# Designing a nanobody against BolA

The target is the cell division protein BolA from Gammaproteobacteria, possibly a single domain of it. Its site combines a helical surface, a neighboring strand and nearby loops.

Target sequence: MITAEDIQQRLESGIEGAQAMVRLDGNKCLVAVASAAFEGLRSVKKQQLVYACLNELIASGELHAVSMHTYTPSEWESQKKLGIPGF

Starting nanobody: QVQLVESGGGSVQAGGSLRLSCAASGKTDNILWMGWFRQAPGKEREGVAALNTINGGTYYADSVKGRFTVSLDNAKNTVYLQMNSLKPEDTALYYCAALLSVGDDDNGTVMELYWGQGTQVTVSA

All structures and binding outcomes here are computed, not measured. Numbering is sequential along each chain and follows no antibody scheme.

The binder's CDR3 loop runs along target strand residues His64 to Met68, while CDR1 and CDR2 face the helical surface around target Tyr51 and Ala59. Each variant is compared with the reference, the best design so far. Swapped residues belong to the binder, and their contact partners to the target.

## 1. Gly108Ser

Q: Gly108 in CDR3 only grazes Met68 and His69. What does Gly108Ser do?

A: Predicted affinity increases, and this variant becomes the reference. Serine hydrogen-bonds to His69, and binder Asp106 gains hydrogen bonds to Ser43 and Lys46. Replacing flexible glycine may steady the loop.

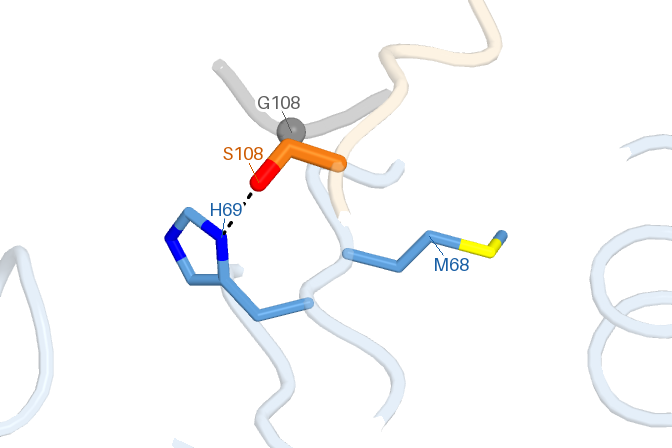
Gly108Ser beside target Met68 and His69, with the old residue gray, the new side chain orange and target residues blue. These views use one predicted model apiece and draw its polar contacts as dashes; the text counts only contacts that most of the models share.

## 2. Trp33Gln

Q: Trp33 in CDR1 rests against Tyr51 and Ala59. How does Trp33Gln fare?

A: It scores far above the reference and is carried forward. Glutamine keeps both partners and hydrogen-bonds to Tyr51. Binder Ala50 now meets Ala59, and binder Asn52 and Ile54 meet Tyr51, so removing the bulky ring probably lets CDR2 settle closer.

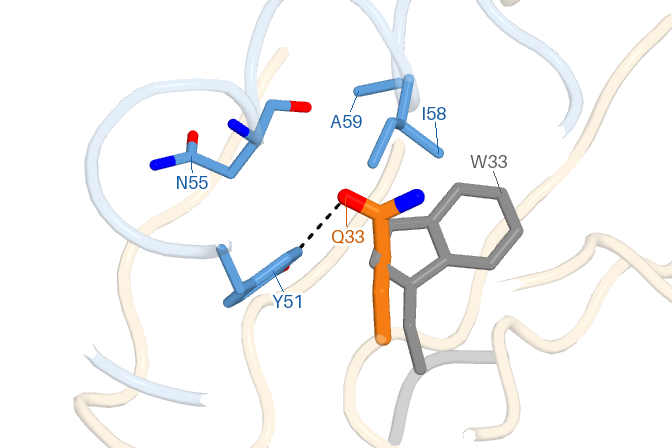
Trp33Gln with target Tyr51, Asn55, Ile58 and Ala59.

## 3. Met111Phe

Q: Met111 in CDR3 lies against Tyr51, Val66 and Met68. What follows from Met111Phe?

A: The variant is predicted to bind worse and is dropped. Phenylalanine keeps those contacts and adds Gln47, but binder Glu112 loses Ala65. A rigid ring may fit here less easily than an aliphatic chain.

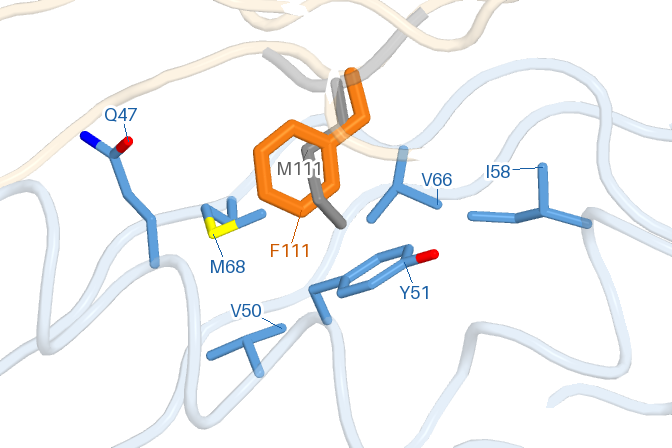
Met111Phe among target Gln47, Tyr51, Val66 and Met68.

## 4. Leu113Trp

Q: Leu113 in CDR3 touches Ile58 and His64, pairing with the latter's backbone. What about Leu113Trp?

A: Predicted affinity decreases sharply, so leucine stays. Tryptophan retains these contacts and hydrogen-bonds to the Ile58 backbone, but binder Met111 loses its packing against Val66, and binder Trp115 leaves His64. The large ring probably displaces its neighbors.

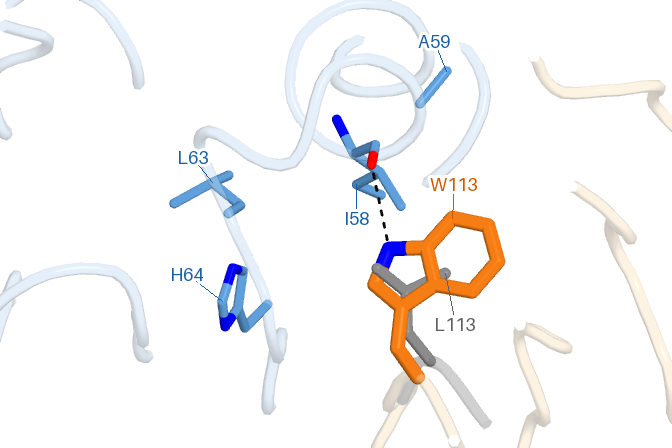
Leu113Trp near target Ile58 and His64.

## 5. Tyr59Leu

Q: Binder Tyr59 in CDR2 covers target Ala59 and Ser60. Does Tyr59Leu matter?

A: It scores about level with the reference and is not kept. Leucine touches Asn55, Glu56 and Ala59, apparently trading one patch for a comparable one.

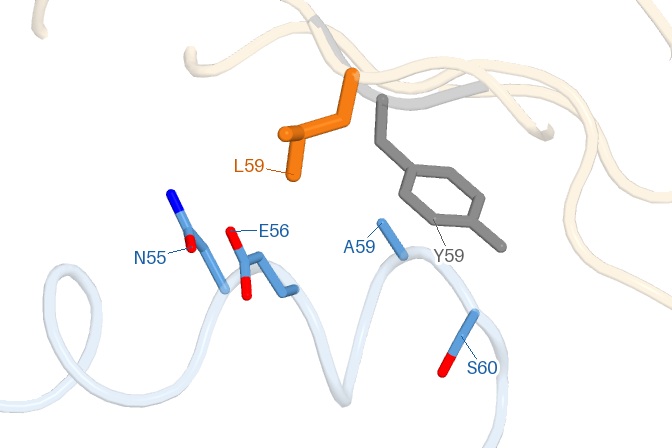
Tyr59Leu with target Asn55, Glu56, Ala59 and Ser60.

## 6. Asp105Ser

Q: Asp105 in CDR3 now only brushes Ser43. What does Asp105Ser change?

A: Predicted affinity holds steady, and the reference stands. The serine backbone hydrogen-bonds to Ser43, but neither side chain seems to contribute much.

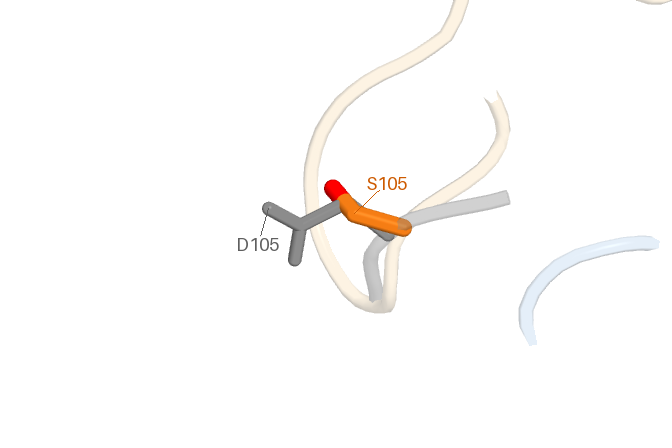
Asp105Ser, with no target residue near enough to draw.

## 7. Ile54Ser + Tyr59Gln + Leu113Pro

Q: Ile54 in CDR2 touches Gln48 and Tyr51, Tyr59 covers Ala59 and Ser60, and Leu113 meets Ile58 and His64. How does Ile54Ser + Tyr59Gln + Leu113Pro compare?

A: It scores far below the reference and is discarded. No reliable binding arrangement emerges. Proline lacks the amide hydrogen used in strand pairing, which makes it a suspect, though the swaps are not separated.

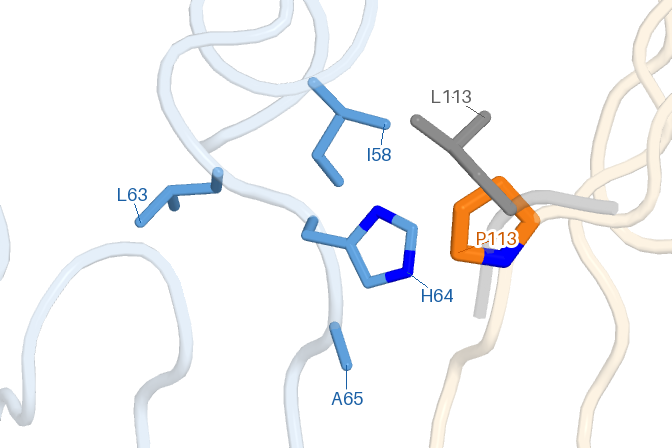
Leu113Pro near target Ile58, His64 and Ala65.

## 8. Ser101Leu + Thr109Trp + Glu112Leu

Q: In CDR3, Ser101 and Thr109 hydrogen-bond to Gln47, Thr109 pairs with Met68, and Glu112 touches Ala65. What comes of Ser101Leu + Thr109Trp + Glu112Leu?

A: The set is computed to be unfavorable and is dropped. The new side chains still touch the target, but the hydrogen bonds to Gln47 vanish, as does binder Asn107's bond to Glu75. Lost polar interactions may be the cost, with no single swap clearly responsible.

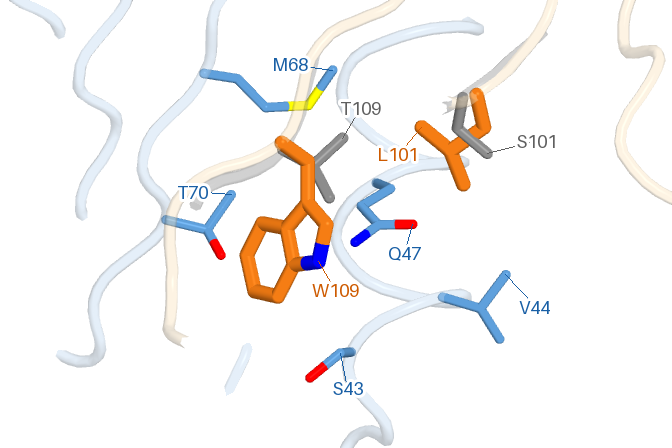
Thr109Trp and Ser101Leu beside target Ser43, Gln47 and Met68.

## 9. Asp106Ser

Q: Asp106 in CDR3 hydrogen-bonds to Lys46 through its backbone. What happens with Asp106Ser?

A: Predicted binding is essentially unchanged, and aspartate stays. Serine makes the same bond, which needs no particular side chain.

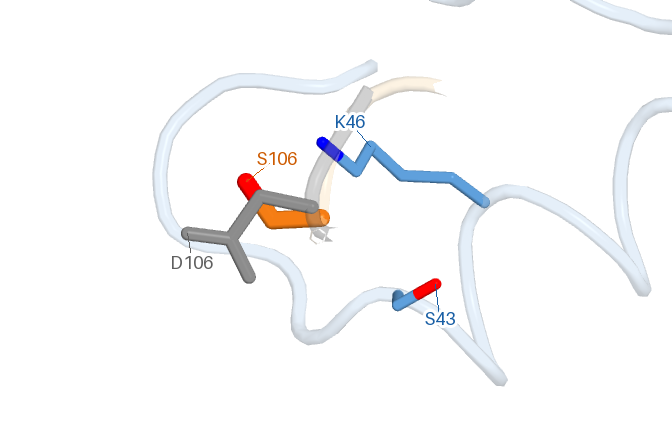
Asp106Ser with target Ser43 and Lys46.

## 10. Ala50Val + Thr109Tyr + Val110Leu

Q: Ala50 touches Ala59, Thr109 meets Gln47 and Met68, and Val110 rests on Ser67. Where does Ala50Val + Thr109Tyr + Val110Leu land?

A: It roughly ties with the reference and is set aside. Each position keeps its partners, while tyrosine loses the Gln47 hydrogen bond and reaches Ser43. Preserved backbone pairing with Met68 may explain the tolerance.

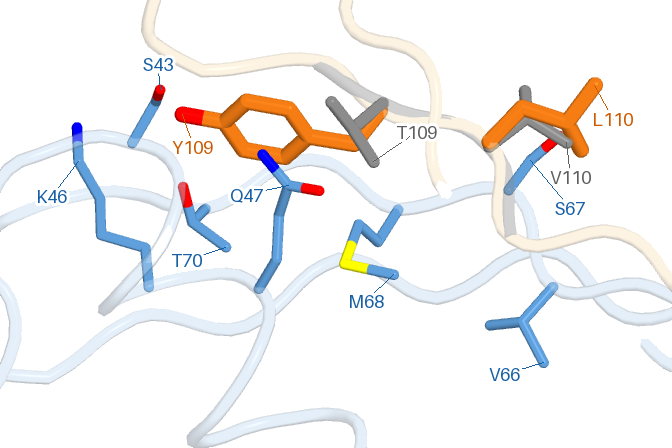
Thr109Tyr and Val110Leu near target Ser43, Gln47, Ser67 and Met68.

## 11. Glu112Trp

Q: Glu112 sits against Ala65 on the target strand. What is the effect of Glu112Trp?

A: Predicted affinity decreases, so glutamate remains. Tryptophan keeps Ala65 and reaches Lys28. A negative charge may suit the surroundings of that lysine better than a hydrophobic group does.

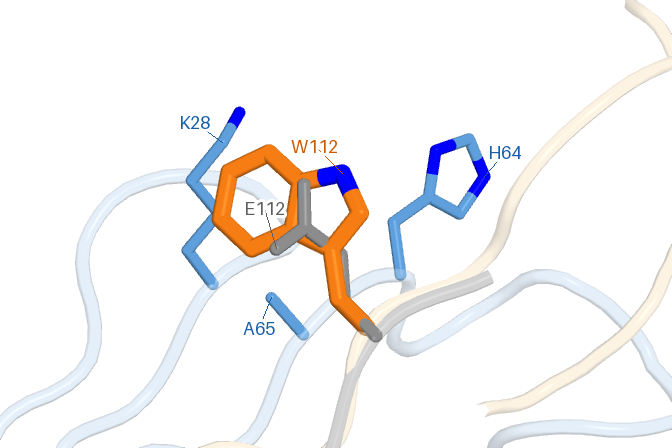
Glu112Trp with target Lys28, His64 and Ala65.

## 12. Gln33Leu + Asn107Ser + Met111Leu

Q: Gln33 contacts Tyr51 and Ala59, Asn107 in CDR3 bonds to Thr70 and Glu75, and Met111 meets Tyr51, Val66 and Met68. What about Gln33Leu + Asn107Ser + Met111Leu?

A: The combination is computed to be neutral and is not adopted. Leu33 touches only Ala59, Ser107 keeps only backbone pairing with Thr70, and Leu111 still meets Tyr51 and Met68 and pairs with Val66. This suggests that size matters more than hydrogen bonding at position 33.

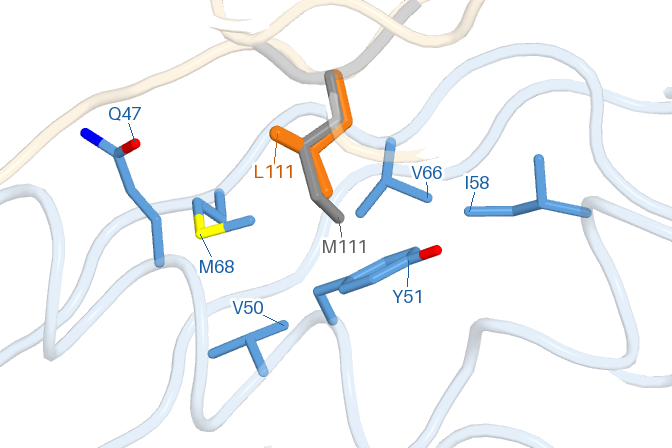
Met111Leu among target Tyr51, Val66 and Met68.

## 13. Gln33Leu + Leu99Phe + Leu113Arg

Q: Gln33 meets Tyr51 and Ala59, Leu99 in CDR3 touches Tyr51 and Ile58, and Leu113 meets Ile58 and His64. How does Gln33Leu + Leu99Phe + Leu113Arg fare?

A: It is predicted to bind far worse and is rejected. Leu33 shifts to Asn55, and Phe99 loses Tyr51. Arg113 hydrogen-bonds to His64 but gives up Ile58 and the backbone pairing. Together the swaps probably disrupt the hydrophobic center of the interface.

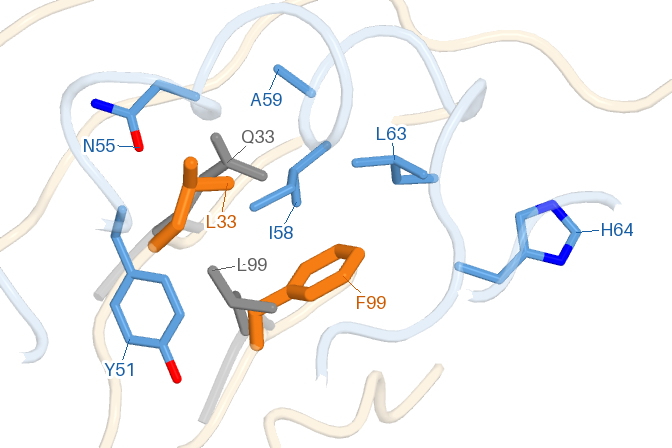
Gln33Leu and Leu99Phe beside target Tyr51, Asn55 and Ile58.

## 14. Asn107Tyr

Q: Asn107 hydrogen-bonds to the Thr70 backbone and to Glu75. What does Asn107Tyr do?

A: It scores about the same, leaving the reference in place. Tyrosine leans on Tyr71 and bonds to His69 through its backbone, while binder Ser108 loses its His69 bond. New packing may offset the lost hydrogen bonds.

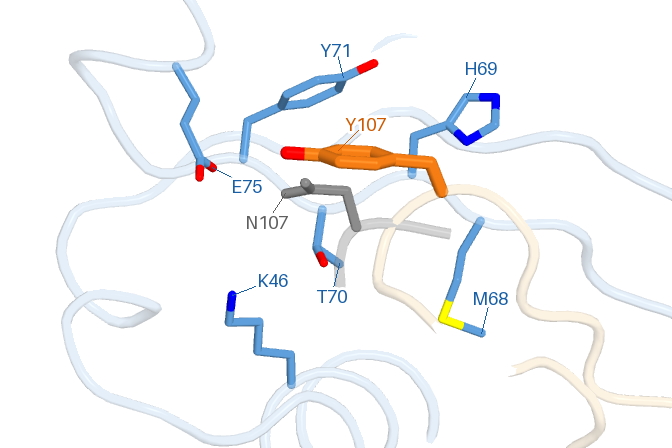
Asn107Tyr with target His69, Thr70, Tyr71 and Glu75.

## 15. Leu99Val + Asn107Ser + Ser108Asn

Q: Leu99 touches Tyr51 and Ile58, Asn107 bonds to Thr70 and Glu75, and Ser108 bonds to His69. What follows from Leu99Val + Asn107Ser + Ser108Asn?

A: Predicted affinity decreases greatly, and the variant is dropped. The binder cannot be placed with confidence, so contacts offer no explanation. Ser107 is tolerated in variant 12, which points tentatively to the other swaps.

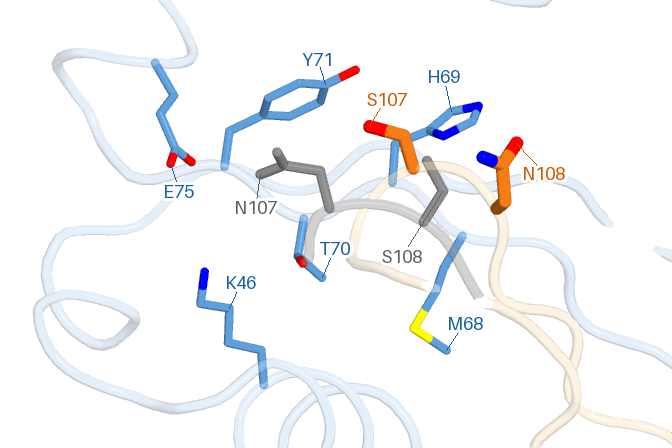
Asn107Ser and Ser108Asn near target His69, Thr70 and Glu75.

## 16. Leu32Val

Q: Leu32 in CDR1 lies against Tyr51. Does Leu32Val make a difference?

A: The variant is predicted to bind about as well and is not retained. Valine scarcely reaches Tyr51, and binder Gln33, Asn52 and Ile54 also lose packing there. The contacts do not explain why this costs so little.

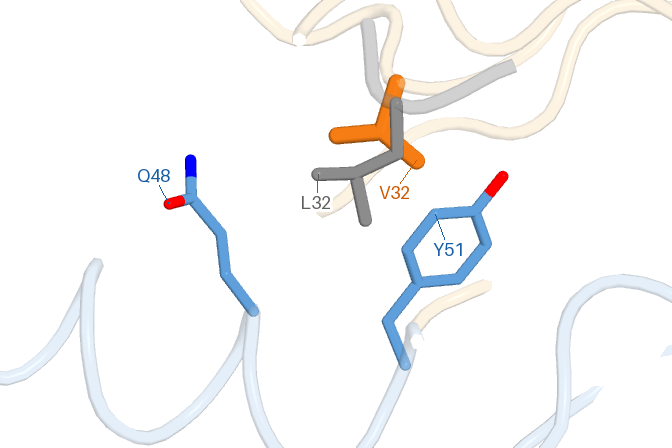
Leu32Val beside target Gln48 and Tyr51.

## 17. Asp106Asn

Q: Asp106 holds Lys46 by a backbone hydrogen bond. How does Asp106Asn compare?

A: The swap is computed to be neutral, so the reference stands. Asparagine adds a side-chain bond to Lys46, perhaps balancing the lost charge attraction.

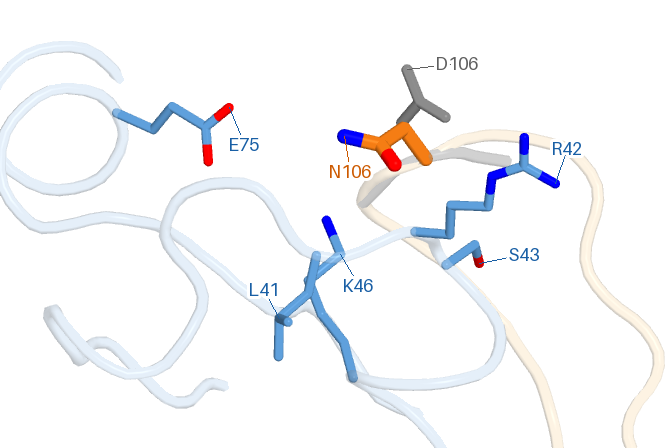
Asp106Asn with target Arg42, Ser43 and Lys46.

## 18. Leu32Phe + Gly103Pro + Asp106Tyr

Q: Leu32 touches Tyr51, Gly103 in CDR3 has no lasting partner, and Asp106 bonds to Lys46. What comes of Leu32Phe + Gly103Pro + Asp106Tyr?

A: The variant is predicted to bind better and becomes the reference. Phe32 spreads over Gln47, Gln48 and Tyr51, and Pro103 grazes Gln47. Tyr106 lies along Arg42 and Lys46 and hydrogen-bonds to the Leu41 backbone. Broader aromatic packing and a stiffer loop may both help, but the credit belongs to the set.

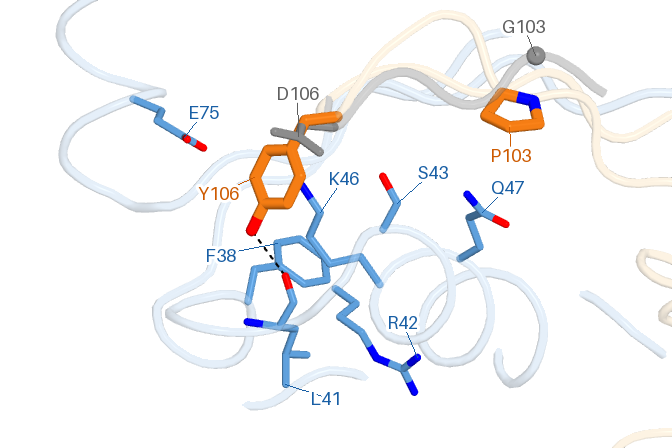
Asp106Tyr and Gly103Pro near target Leu41, Arg42, Lys46 and Gln47.

## 19. Phe32Tyr

Q: Phe32 covers Gln47, Gln48 and Tyr51. What does Phe32Tyr change?

A: Predicted affinity stays about level, and phenylalanine remains. Tyrosine keeps Gln48 and Tyr51 but not Gln47, and its hydroxyl appears to find no partner.

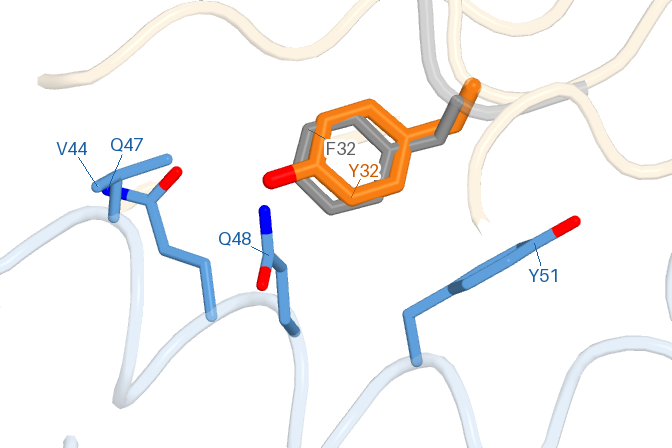
Phe32Tyr beside target Gln47, Gln48 and Tyr51.

## The final design and what BolA wants

The best design is variant 18, which carries Leu32Phe + Trp33Gln + Gly103Pro + Asp106Tyr + Gly108Ser. It is predicted to bind far better than the start, with a confidently modelled interface.

Final sequence: QVQLVESGGGSVQAGGSLRLSCAASGKTDNIFQMGWFRQAPGKEREGVAALNTINGGTYYADSVKGRFTVSLDNAKNTVYLQMNSLKPEDTALYYCAALLSVPDDYNSTVMELYWGQGTQVTVSA

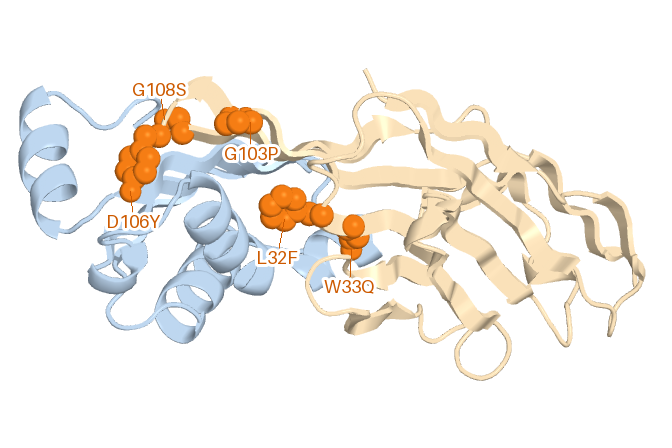
The final complex, with the target pale blue, the binder pale orange and side chains that differ from the start as orange spheres.

The predictions favor a CDR3 that pairs with the target strand, joining the backbones of binder positions 107, 109, 111 and 113 to target Thr70, Met68, Val66 and His64. Aliphatic binder residues Leu99, Met111 and Leu113 cover the patch around target Tyr51 and Ile58.

Around this center, they favor a binder with something smaller than tryptophan at 33, serine at 108, glutamate at 112 and, as a group, Phe32, Pro103 and Tyr106. Binder positions 59, 105 and 107 tolerate the single swaps tried.

The predictions argue against large rings at binder positions 111 to 113, even when these add contacts. Less certainly, because the evidence comes from combined swaps, they also disfavor proline or arginine at 113, replacing Leu99, and stripping target Gln47 of its hydrogen-bond partners.